# Fitting a minibinder to an actinomycete hydrolase

A lone tryptophan stands out among the alanines, threonines and glycines of this binding site, which spans helices and loops on an alpha/beta fold hydrolase from Actinomycetes. Facing it are the strands of a 73-residue minibinder. All structures here are predicted, and the effect of each edit is inferred from computation rather than measured.

Target sequence: MATFVLVPGGWHGAWSFEQVVPLLGRAGHTVHALTLTGLRPDDDEATVAAANLDTHADDVLRLLDEARLTGVTLVGHSYGGMVITVAADRARGRVARLVHLDAYVPRDGDSCWSSTSEEYRQAFLSGAAGTGYSVLPPAGGDPRRRPHPLASLVQTARLTGVVDEVPQREFVY

Starting binder, the first lead: VKLEIETKGNTTTSRATKDGRTFEETKRRDPETGEIIERTNKITSPRGNRVIFKLTYELKDGKYVLTSVTITQ

Predicted starting complex, target first:
């Protein structure tokens, strides 16, 4: 029996885990799937523009605080790997396990921008040209995707080494 | 959310504050074409974290394209 916190990748929300959540629930787990600040349907443009990596780590930490969660398994997909790493570094021992699902694994000073492929950096440039503060999703995917806050992709992870004390860390590719 | 806008020559600055976070965008335009050639975005949090990034556009094959992002933290 475990408590899962699921963090989506770029442009996605909690809906991206909709097939996984019932499976974990039937296995007897508690599951919290997040939609990050700036990616919620009702977020205004000021919210999108101001959302950075710290904002998204705080979304996770606020859930831990408000639901009084300890011993949690944080799961991050893609961009979500950035978020769970920073959050776990700040979680004050409340994270028992980190799972990176085809996801970034930042070191101190890394950003999504610095860690991604040149192809993805070009996609970020192309997708950000219109607003300058958000990146449009690539064409042809799930219509529930939303523009992603650019500041979250460019802000570096600031890590103290506390994340290295998480008892279990798994990488799934 | 309060939006403040000021234009000075070819530069427009917009500032919005929500939940103690300030987003400031400065757009600079080519005086001949009116197209945006530079954006500077500054995010200031109430707890002191600051992200500044500058977007630079260049004319390529008849279109302005975003060619670089310079980040200061």
């Amino acid at each position: 029996m475990a408590t899962f916190v699921l963090v989506p990748g770029g442009w996605h929300g909690a809906w991206s885990f909709e097939q996984v959540v019932p499976l974990l629930g039937r296995a007897g787990h508690t599951v919290h799937a997040l939609t990050l600040t700036g990616l919620r349907p009702d977020d205004d443009e000021a919210t999108v523009a101001a959302a950075n990596l710290d904002t998204h780590a705080d979304d996770v930490l606020r859930l831990l605080d408000e639901a009084r969660l300890t011993g949690v398994t944080l799961v991050g997909h893609s961009y979500g790997g950035m978020v769970i790493t920073v959050a776990a570094d700040r979680a004050r021992g409340r994270v028992a396990r980190l799972v990176h699902l085809d996801a970034y694994v930042p070191r101190d000073g890394d950003s999504c921008w610095s860690s991604t492929s040149e192809e993805y950096r070009q996609a970020f440039l192309s997708g950000a040209a219109g607003t300058g503060y958000s990146v449009l999703p690539p064409a042809g995917g799930d219509p529930r995707r939303r523009p992603h806050p650019l500041a979250s992709l460019v802000q570096t992870a600031r890590l103290t080494g506390v994340v290295d004390e998480v008892p279990q860390r798994e990488f799934v590719y | 959310v309060k939006l403040e806008i000021e234009t000075k020559g070819n530069t427009t600055t917009s500032r919005a504050t929500k939940d103690g976070r300030t987003f400031e965008e400065t757009k600079r335009r080519d005086p001949e074409t009116g197209e945006i050639i530079e954006r500077t975005n500054k995010i200031t949090s109430p707890r002191g974290n600051r992200v500044i990034f500058k977007l630079t556009y260049e004319l390529k094959d008849g279109k302005y394209v975003l060619t670089s992002v310079t980040i200061t933290q």

## The central strands

What does F23L/R39M do on binder strands 3 and 4? The mutant scores far below the start, with no reliable binding pose. F23 packs on target A49 and Y133, while R39 hydrogen-bonds to the backbone of target G130 and T131. Leucine is smaller than phenylalanine and methionine lacks arginine's donors, so either could be responsible.

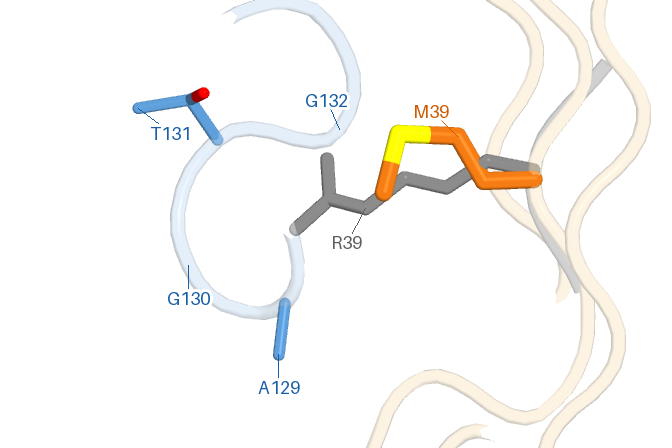
R39M laid onto the earlier pose near target A129 to G132, with the old side chain gray, the new one orange and target residues blue. Only one of the repeated predictions is pictured each time, with dashes for its possible hydrogen bonds; the discussion ignores those that don't recur across predictions.

How about R15K/I43H, on strands 2 and 4? The calculation strongly disfavors it and cannot place the binder with confidence. R15 has no steady target contact, but I43 rests on target A50. A polar histidine may suit that methyl group poorly, though the edits are not separated.

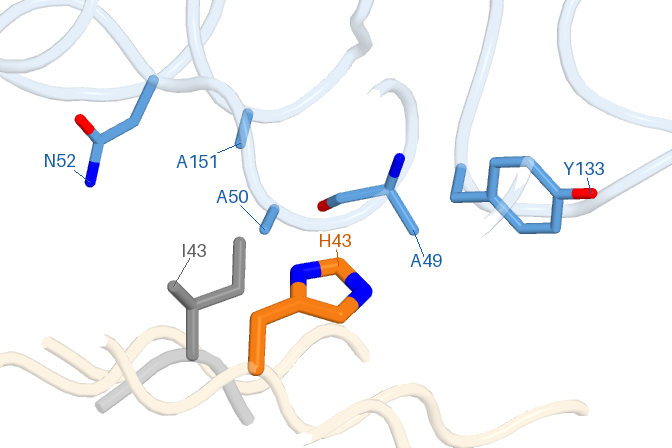
I43H near target A49, A50, N52, Y133 and A151.

And N49K/V69L, on strands 5 and 6? The modelled interface deteriorates sharply, leaving the pose uncertain. Binder N49 hydrogen-bonds to target D54, and V69 packs on the tryptophan, W113. Lysine could complement D54 in charge, but both replacements are longer and may not fit.

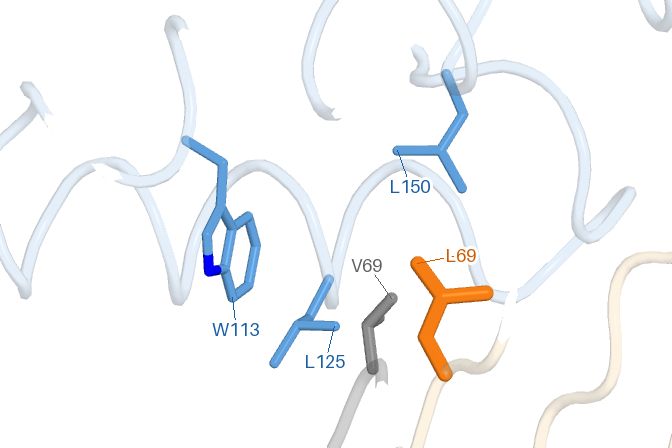
V69L near target W113, L125 and L150.

## The N-terminal side and the outer strand

What comes of V1G/T67F? It scores far below the start and finds no dependable pose. Binder V1 only brushes target D44 and A46, and T67, on strand 6, grazes target L125. Such faint contacts do not explain the drop.

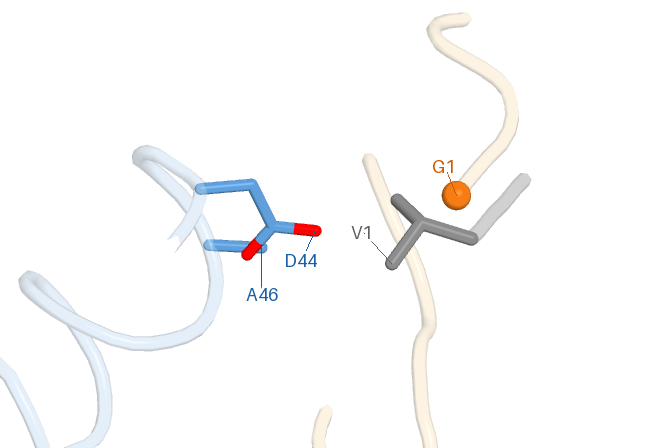
V1G near target D44 and A46.

How does L3F fare in the N-terminal loop? The calculation heavily disfavors it, and the pose becomes unreliable. L3 has no steady contact with the target, so the contacts offer no reason.

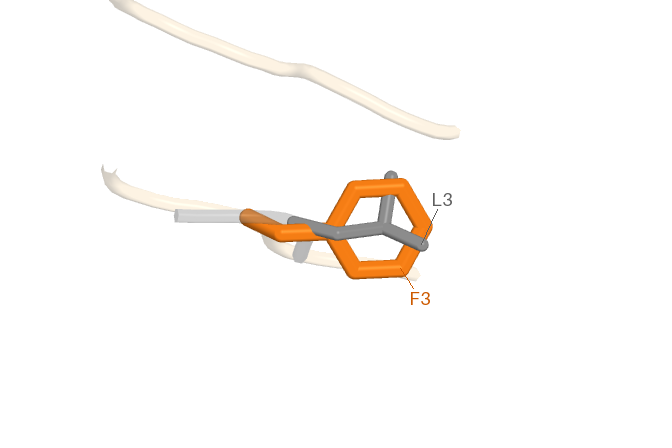
L3F laid onto the earlier pose, with no target residue close enough to draw.

What about K18V, on strand 2? This mutant scores far above the start. The lysine forms a salt bridge with target D44 and a hydrogen bond to T47; valine instead packs on target A46, T47 and A50. That helix presents methyl groups, which plausibly suit a compact nonpolar side chain better than a flexible, charged one. K18V is carried forward in the current lead.

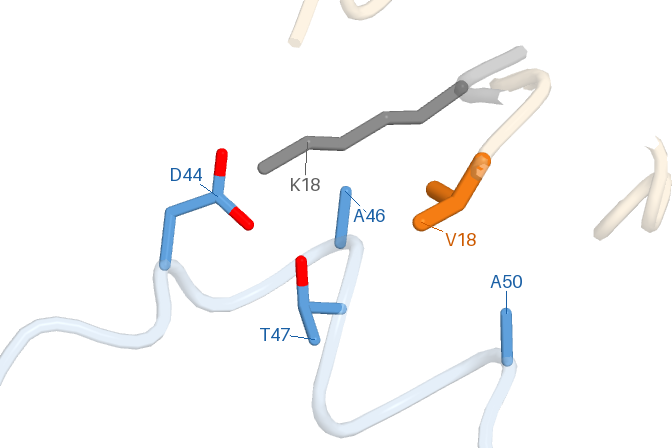
K18V near target D44, A46, T47 and A50.

## Around the glycine-rich stretch

What happens with Y57R, on strand 5? The modelled interface deteriorates badly relative to the current lead, and no clear pose emerges. Y57 both packs on target A129 and hydrogen-bonds to its backbone. Arginine can donate hydrogen bonds too, but probably cannot reproduce the placement that a rigid ring gives the hydroxyl.

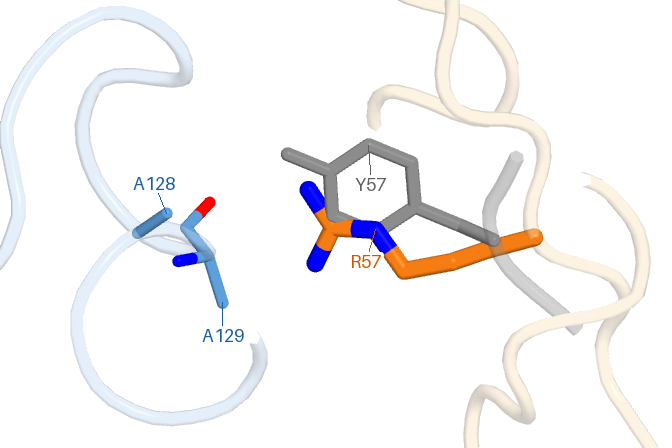
Y57R laid onto the earlier pose near target A128 and A129.

Where does R39Y/T67V land? Far below the current lead, without a trustworthy pose. T67 hardly meets the target, whereas R39 packs on target T131 and G132 besides making its backbone hydrogen bonds. A tyrosine hydroxyl may be a poor substitute for guanidinium, although T67V could contribute.

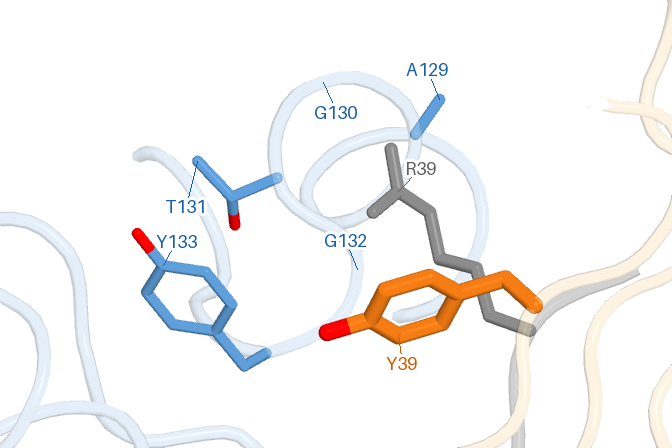
R39Y near target A129 to Y133.

How does the calculation treat R21M/Y57I? It strongly disfavors the pair and leaves the binder's placement in doubt. In the current lead, R21 on strand 3 packs against target T55 and hydrogen-bonds to it. Neither methionine nor isoleucine has a side-chain donor, so that bond and the one from Y57 to target A129 are both forfeited, and either may matter.

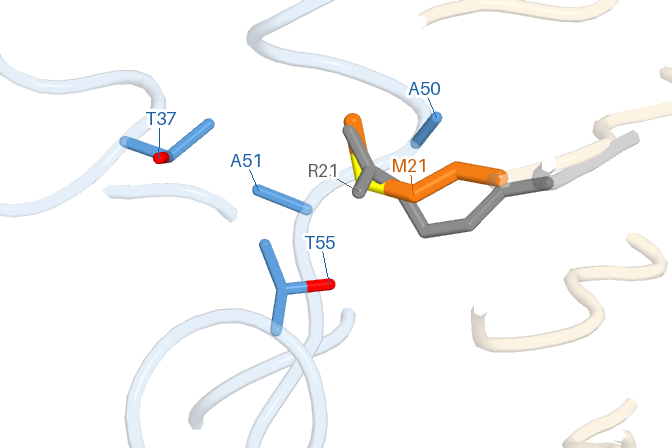
R21M near target T37, A50, A51 and T55.

What of I43S/Q73L, on strand 4 and at the C-terminus? The mutant scores well below the current lead, a large drop with no convincing pose. Serine offers target A50 less nonpolar surface than isoleucine does. Q73 hydrogen-bonds to the backbone of target V154 and T156 and to the T156 side chain, which leucine's side chain cannot do. The two effects cannot be told apart.

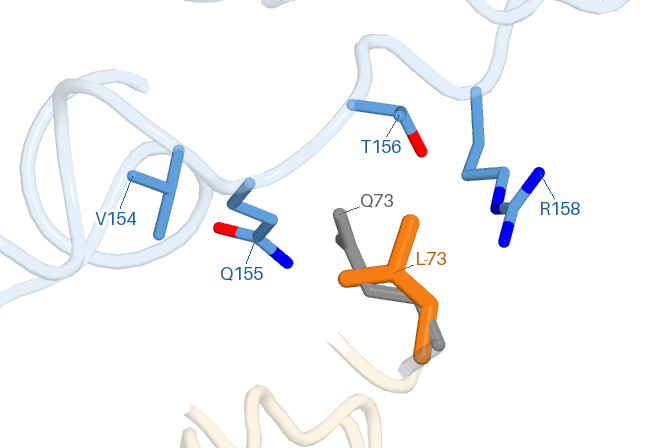
Q73L near target V154, Q155, T156 and R158.

What does R39V do by itself? The modelled interface deteriorates steeply, and the pose is no longer secure. Valine is short and has no side-chain donor for the backbone of target G130 and T131. Together with the methionine and tyrosine mutants, this single edit suggests that the position needs arginine's reach and hydrogen bonding.

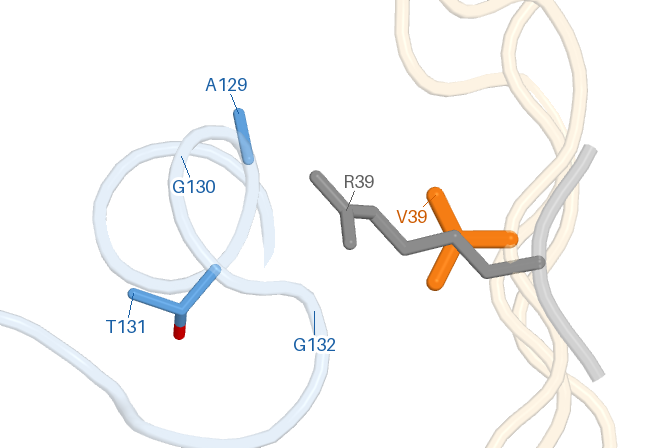
R39V laid onto the earlier pose near target A129 to G132.

And E25L/T67W, on strands 3 and 6? This pair is heavily disfavored, yielding no credible pose. Binder E25 only skims target T131 and Y133, as T67 does L125, so lost contacts explain little. Every mutant that replaces T67 falls far behind, but each carries another edit.

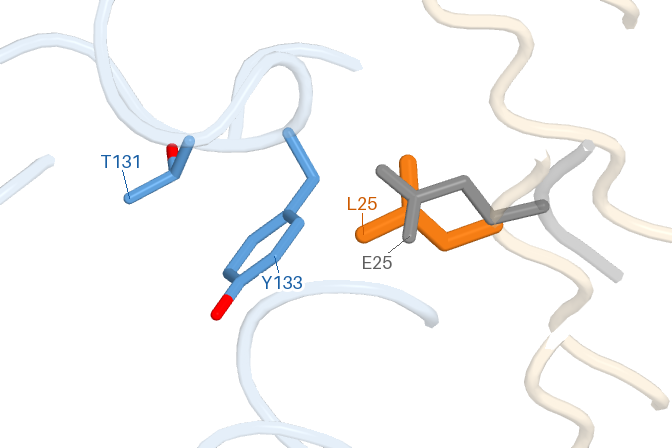
E25L laid onto the earlier pose near target T131 and Y133.

## The chain ends and the nonpolar patch

How does V1D compare? It scores about level with the current lead, which stays. In that lead, V1 makes a backbone hydrogen bond to target D44 and packs on D44 and A46. Aspartate keeps no steady contact, and binder V69 also loses its packing on target L125. These contacts appear dispensable here.

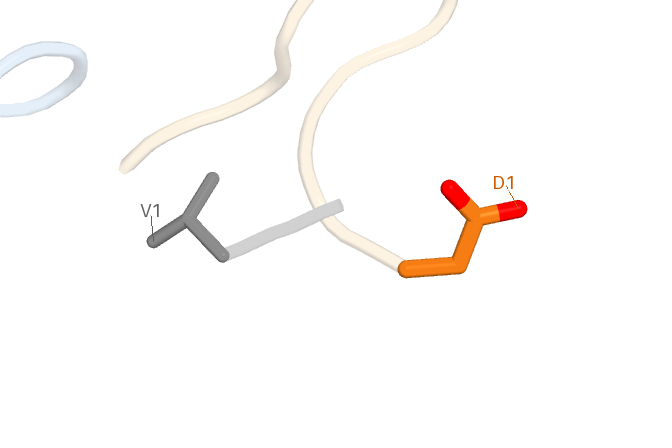
The V1D site, with the old binder laid onto the new pose and no target residue close enough to draw.

What follows from S68A/I71F, both on strand 6? The mutant scores below the current lead. Position 68 grazes target L125 before and after. I71 packs on target W113 and V154, while phenylalanine keeps only V154. The ring may fit this spot awkwardly, though S68A could share the cost.

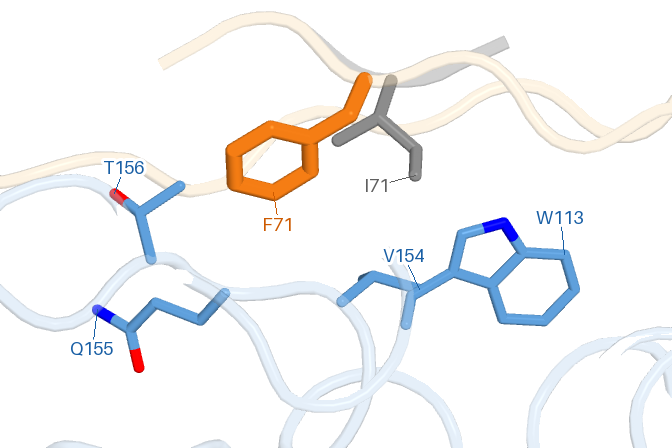
I71F near target W113, V154, Q155 and T156.

What about V51M/I71V, on strands 5 and 6? The modelled interface improves. V51 packs only on target Q155, but the longer methionine also reaches N52 and A151, and binder L55 gains packing on target L150. V71 keeps V154 and gives up W113, so losing that tryptophan contact need not be costly. Also lost are the packing of binder V18 on A50 and V69 on L125, and the hydrogen bond from R21 to T55. Methionine's reach is a plausible source of the gain, though it is not isolated. Both edits join the current lead.

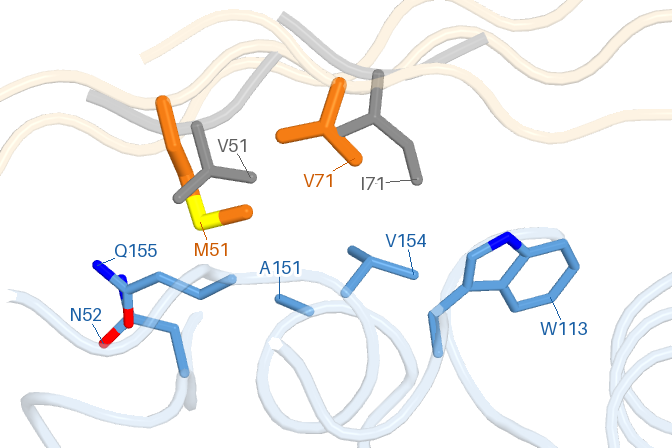
V51M/I71V near target N52, W113, A151, V154 and Q155.

How does L3F/F53I fare, in the N-terminal loop and strand 5? The calculation favors it over the current lead, and both edits are kept. Unlike leucine, F3 packs on target E45 and A46. I53 retains the contacts of F53 with target A151 and V154 but drops L150. Binder V1 regains its backbone hydrogen bond to D44, and V69 its packing on L125. L3F alone was strongly disfavored in the starting design, so its effect may depend on the intervening edits or on F53I.

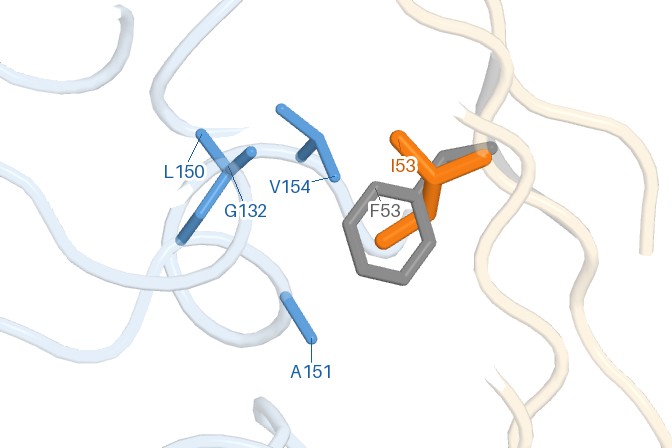
F53I near target G132, L150, A151 and V154.

## What the target wants

The best design carries L3F/K18V/V51M/F53I/I71V. It scores far above the start, and its interface is predicted with confidence.

Final sequence: VKFEIETKGNTTTSRATVDGRTFEETKRRDPETGEIIERTNKITSPRGNRMIIKLTYELKDGKYVLTSVTVTQ

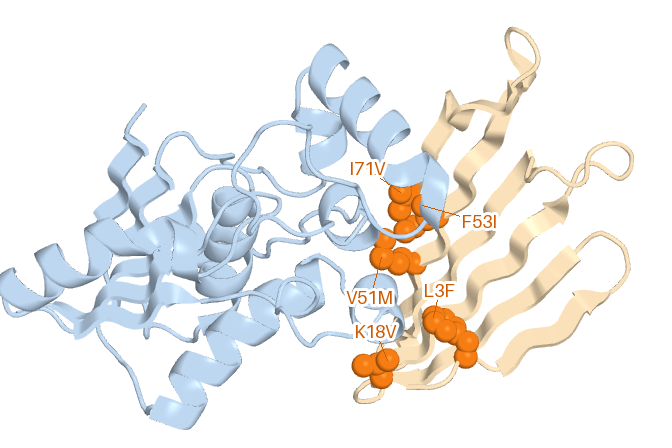
The final complex, with the target pale blue, the binder pale orange and the side chains that differ from the start as orange spheres.

The predictions favor nonpolar packing against the target's alanine-rich helix. The clearest case is valine at binder position 18, against target A46 and T47. Nearby, binder F3 covers E45 and A46, F23 covers A49, A50 and Y133, and I43 rests on A50.

Around target A151 and V154, they favor aliphatic side chains: a long methionine at binder position 51, isoleucine at 53 and valine at 71, though these arrived in paired edits. Binder V69 and L66 continue the packing across target W113, L125, A128 and A129.

Exposed target backbone appears to want well-placed hydrogen-bond partners. Single edits support binder R39 at G130 and T131, and Y57 at A129. Binder R21 at A50, N41 at G132 and Q73 at T156 play similar roles, with less direct evidence.

The calculations argue against replacing R39 or Y57, or returning to lysine at 18. More tentatively, they discourage polar residues at 43 and added bulk along strand 6.